# Side-chain swaps in a minibinder against a plant WD40 repeat-like protein

The site on this Transducin/WD40 repeat-like superfamily protein from Mesangiospermae poses a mixed chemical problem. A binder must satisfy the backbone of a highly charged strand while covering nearby hydrophobic side chains and polar loops.

Target sequence: MRPPTARGSCSAGRLPHSPSAPSPPAPRGSGSATSSSREEFDTYDPKENSSLLPYLRKRSEIIEIVGARDIIFALSQLGVCAAFSRVTNQRICFLNGSPDEVIRSLFYNKNNDSLITVSVYGSENFSALRCRTTRIEYIRRGKPDAGFPLFETESLRWPGFVEFDDVNGKVLTYSAQDSTYKVFDLKNYTLLYTISDKDVQEIKI

Starting 74-residue minibinder: MRVIVEIERIDRKTGDVLTVIREVPDEETANDILNVIYTQYLARPEYNYIVTIRIIDDDGRERELVFRFRHKDN

All structures and binding changes here are computed by a model, not measured. Each trial alters the best design so far, called the template.

## Trial 1: T39E and H71R

Together, T39E and H71R are predicted to boost binding greatly, and both enter the template. In the binder's helix, T39 rests against target V80. The longer glutamate keeps that contact, reaches target L78 and hydrogen-bonds to target S60 and S76, whose hydroxyls suit a carboxylate. Binder loop residue 71 goes from grazing target Y44 to bonding with it through its own backbone. Neither swap can be credited alone.

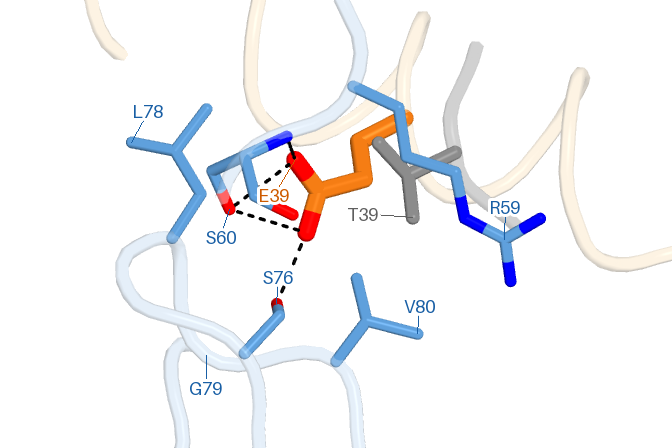
T39E near target S60, S76, L78 and V80, with the old side chain gray, the new one orange and target residues blue. Each close-up shows one of several predicted models, with close polar atoms joined by dashes; the text goes by what most predictions agree on, which may be fewer bonds.

## Trial 2: I33R and E46D

The I33R and E46D variant is expected to be a weaker binder and is dropped. Helix residue I33 lies against target G122 and F126, whereas arginine bonds to the backbone of target P99, and binder Q40 loses its own bond there. Loop position 46 has no lasting contact either way. Lost hydrophobic packing is a plausible cause.

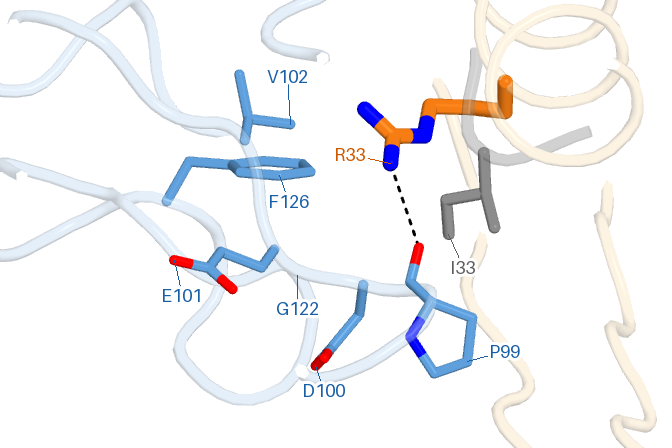
I33R with target P99, V102, G122 and F126.

## Trial 3: D26Y

Predicted affinity increases with D26Y, which joins the template. The loop aspartate forms a salt bridge with target R14, while tyrosine finds no consistent partner. The contacts do not explain the gain.

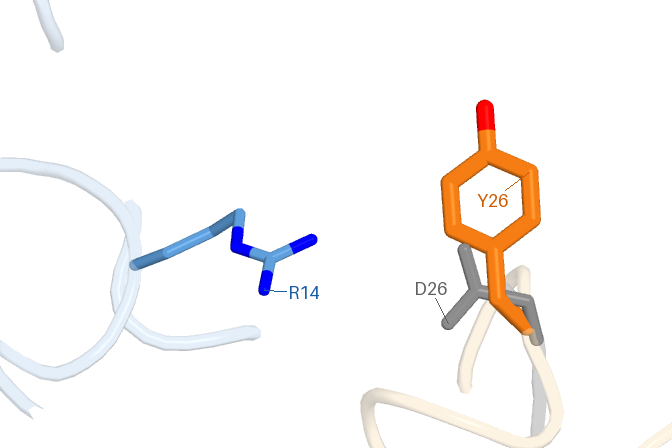
D26Y beside target R14.

## Trial 4: E27D

E27D is disfavored by the calculation and is not kept. This helix glutamate makes no stable contact, and aspartate only brushes target P24. Elsewhere, binder L65 loses contact with target Y55. Aspartate's lower helix propensity may contribute.

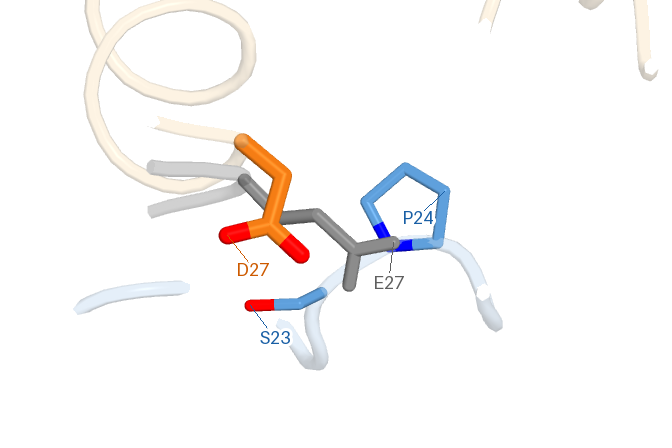
E27D near target S23 and P24.

## Trial 5: A43I and L65T

With A43I and L65T, the design is predicted to bind much more weakly, so the template stands. In the helix, isoleucine adds target R59 and V80 to alanine's contact with F94. On binder strand 4, threonine touches target L52 in place of leucine's partners, target E39 and Y55. The salt bridge from binder D32 to target R57 also disappears. Either crowding at 43 or reduced hydrophobic cover at 65 could be responsible.

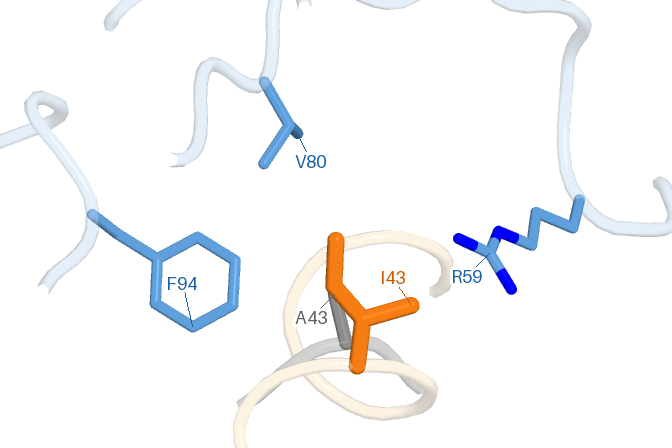
A43I with target R59, V80 and F94.

## Trial 6: D32I

D32I is predicted to diminish binding sharply and is rejected. The helix aspartate touches target L15 and pairs with R57, while isoleucine holds no contact. The binder shifts, losing interactions with target G97, P99 and S123. A β-branched side chain may fit poorly at this point in the helix.

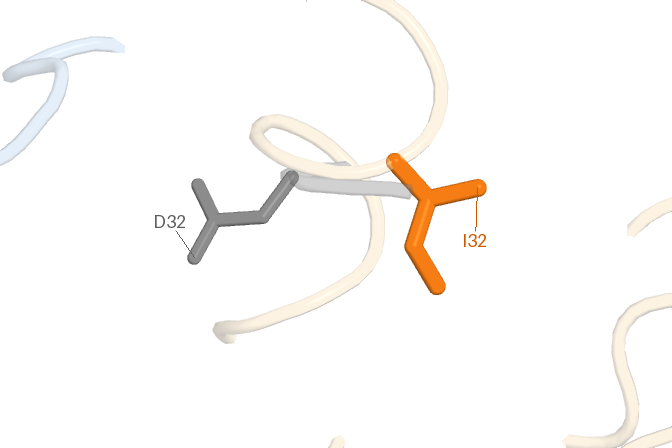
D32I, with the old binder superimposed on the new pose.

## Trial 7: I37V and K72I

The pair I37V and K72I is favored by the calculation and carried forward. Helix position 37 still meets target P99, and loop position 72 still meets target Y44. Binder V36 gains contacts with target D100 and F126, and binder Q40 bonds to the backbone of target S98. The smaller valine may let the helix settle, and isoleucine may suit the tyrosine ring, but their effects are not separated.

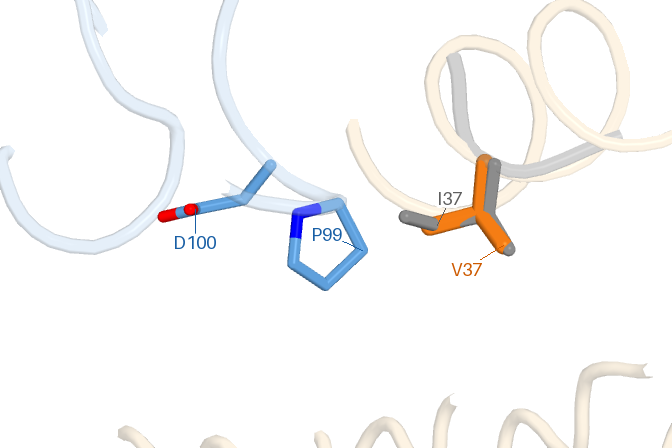
I37V beside target P99 and D100.

## Trial 8: N35S

Predicted affinity decreases with N35S, so asparagine stays. From the helix, N35 hydrogen-bonds to the backbone of target Y55 and R57. Serine, probably too short to reach them, only skims target L78, and binder D32 loses its salt bridge.

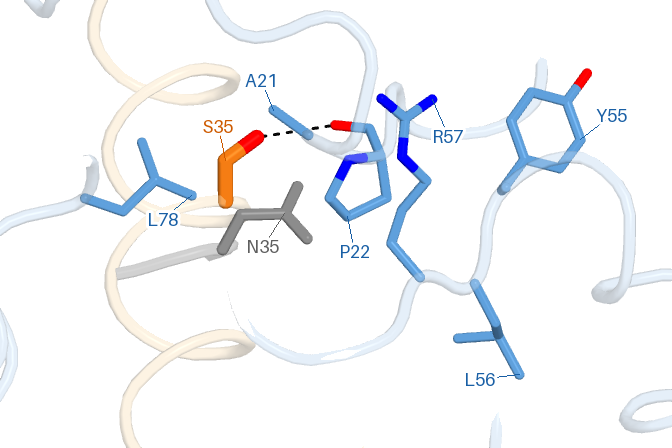
N35S with target Y55, L56, R57 and L78.

## Trial 9: D32M

D32M leaves predicted affinity about the same and is not adopted. Methionine keeps aspartate's contact with target F126 but gives up target L15 and the R57 salt bridge. That bridge therefore appears dispensable, and the isoleucine result more likely reflects shape than lost charge.

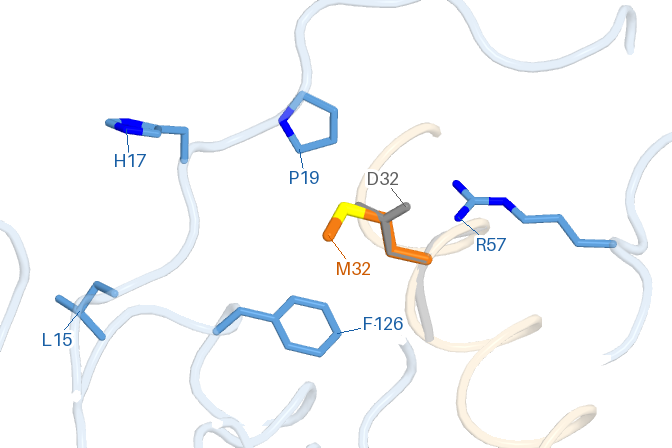
D32M with target L15, R57 and F126.

## Trial 10: E62F and F69H

Combining E62F with F69H is strongly disfavored by the calculation, and neither is kept. On strand 4, position 62 retains its backbone pairing with target S37 and adds contacts with S36. Binder F69 covers target F41 and L56, but histidine turns to bond with target T43, and binder N35 loses its hydrogen bonds. Uncovering the hydrophobic patch is the likelier cause, though it is not tested alone.

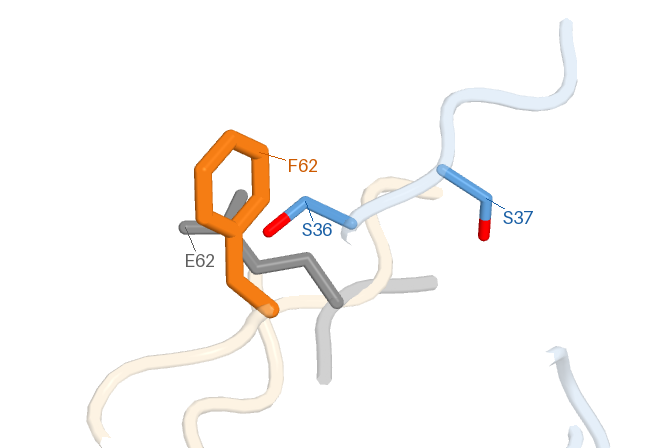
E62F beside target S36 and S37.

## Trial 11: R63G

The R63G variant is predicted to bind about as tightly as the template, which is retained. This strand 4 arginine only grazes target P27, S37, E39 and Y55, and glycine still brushes the first two. The side chain seems to contribute little.

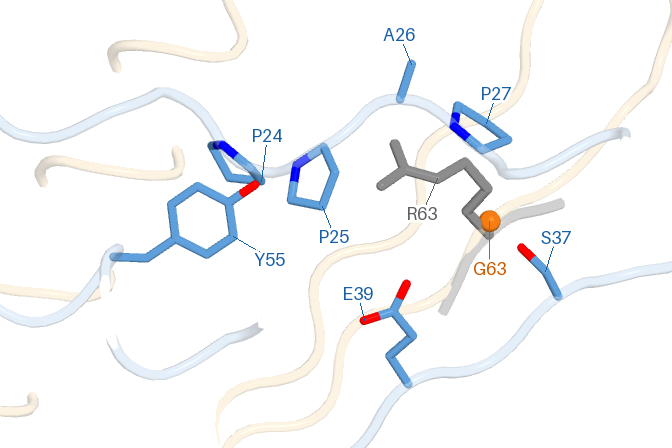
R63G near target P27, S37, E39 and Y55.

## Trial 12: E64L

The calculation is essentially indifferent to E64L, so glutamate remains. Leucine forfeits the salt bridge to target R38 but still lies against it and preserves backbone bonds to target S37 and E39. Strand pairing probably matters more than charge here.

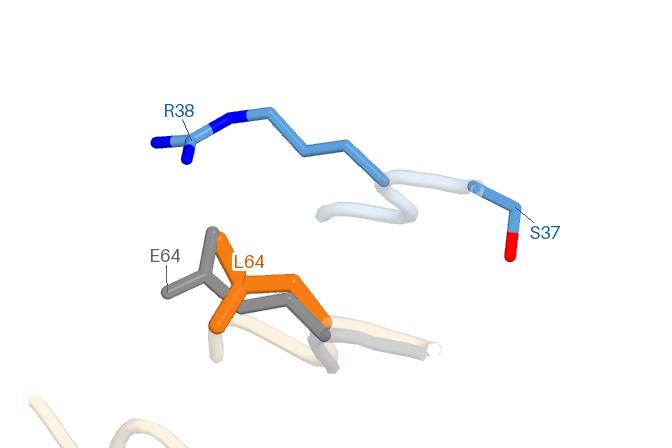
E64L beside target S37 and R38.

## Trial 13: R61L and R68F

With R61L and R68F, predicted affinity is roughly unchanged, and the template stands. On strand 4, R61 scarcely reaches target S35, while leucine rests on target T34 and S35. Phenylalanine at 68 keeps the backbone bonds to target F41 and T43 but removes both a salt bridge with target E40 and a repulsion from target R38. These changes may offset each other.

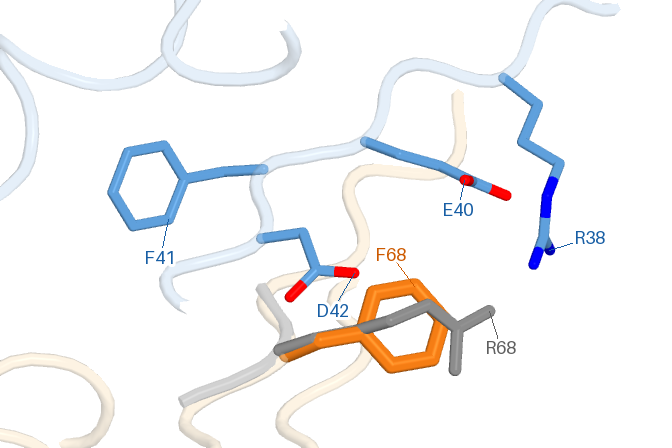
R68F with target R38, E40, F41 and D42.

## Trial 14: N35Y and F67I

The design carrying N35Y and F67I is expected to be a far weaker binder and is discarded. Tyrosine bonds to the backbone of target P22 instead of Y55 and R57. On strand 4, F67 spans target F41, L52, Y55 and L56, of which isoleucine reaches only F41. Both losses plausibly matter.

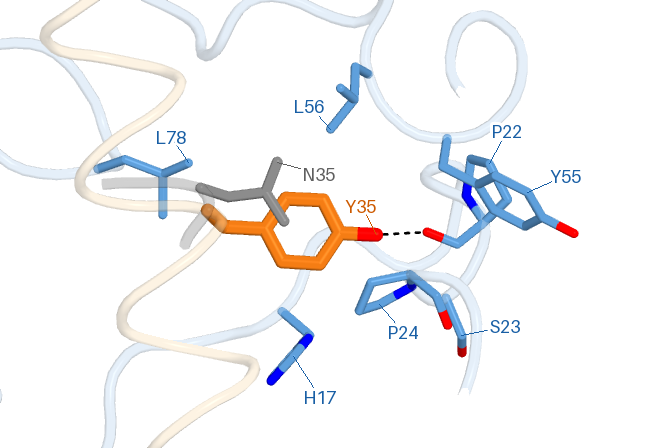
N35Y with target P22, Y55, L56 and L78.

## Trial 15: R63M

Predicted affinity decreases steeply with R63M, which is set aside. The model cannot place this variant reliably on the target. Arginine's contacts are marginal and glycine is tolerated, so the contacts offer no explanation.

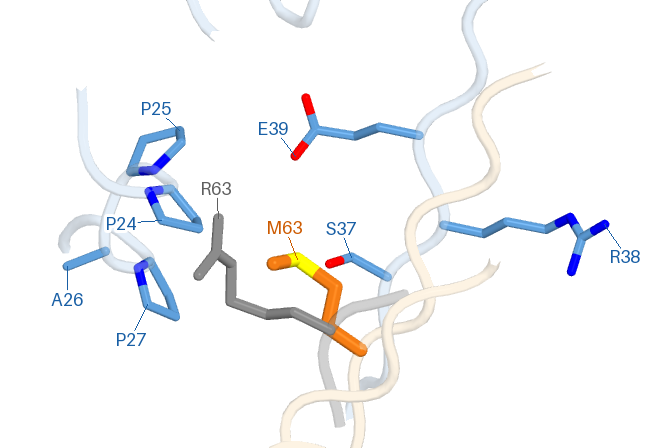
R63M overlaid on the template's pose, near target P27, S37 and E39.

## Trial 16: E64M and L65R

E64M with L65R is predicted to diminish binding greatly, leaving the template as it is. Methionine keeps the strand pairing without the salt bridge, as leucine does at 64. Arginine at 65 gains a salt bridge to target E39 but abandons target L52 and Y55. The binder shifts, and its D32 and N35 lose hold of target R57. The calculation's tolerance of E64L suggests that the charge at 65 is the main problem.

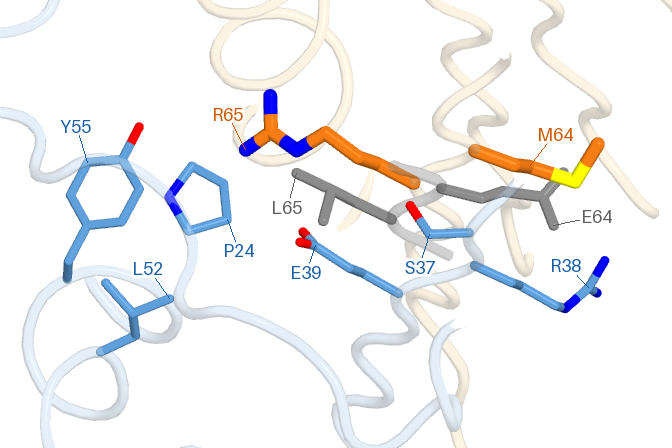
E64M and L65R with target R38, E39, L52 and Y55.

## Trial 17: N35L and V37I

The N35L and V37I variant is predicted to bind far more weakly and is not retained. No reliable pose emerges, so its contacts are unknown. V37I restores a residue that earlier templates accommodate against target P99. Suspicion thus falls on leucine, whose side chain cannot make asparagine's hydrogen bonds to the target backbone.

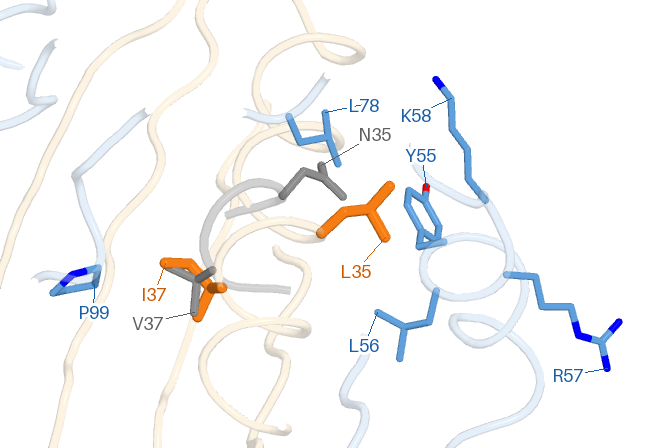
N35L and V37I overlaid on the template's pose, with target Y55, R57 and P99.

## The design with D26Y, I37V, T39E, H71R and K72I

The best design is the template from trial 7, which is predicted to bind much more tightly than the start and has a confidently modelled interface.

Final sequence: MRVIVEIERIDRKTGDVLTVIREVPYEETANDILNVVYEQYLARPEYNYIVTIRIIDDDGRERELVFRFRRIDN

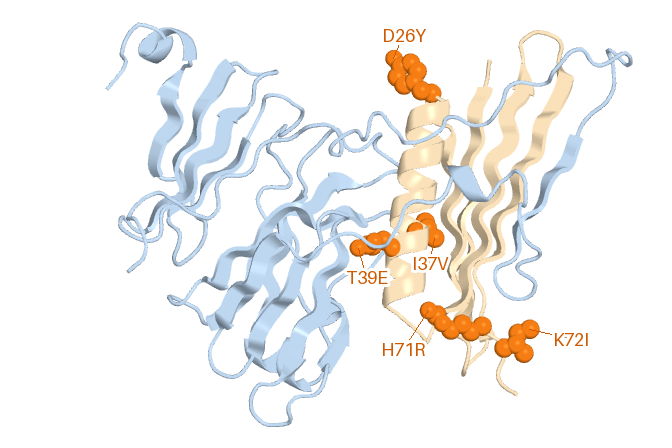
The final complex, with the target pale blue, the binder pale orange and side chains that differ from the start as orange spheres.

## What this target wants from a binder

The predictions favor a binder strand whose backbone, at positions 62, 64, 66 and 68, pairs with target residues 37 to 43. Salt bridges from 64 and 68 appear optional. Large hydrophobic side chains at binder L65, F67 and F69 cover target F41, L52, Y55 and L56. Every variant that makes them smaller or more polar is strongly disfavored, although each carries a second swap.

Along the binder's helix, the predictions favor N35 for bonding to the target backbone and hydrophobic I33 against target F126. They also favor E39 facing the target serines and V37 on target P99, each tested jointly with a loop residue beside target Y44 (R71 and I72, respectively). Tyrosine at 26 is preferred for reasons that remain unclear.

The calculations argue against replacing N35, and against isoleucine at 32, aspartate at 27 and methionine at 63. They also disfavor variants that trade hydrophobic packing for a new hydrogen bond or salt bridge.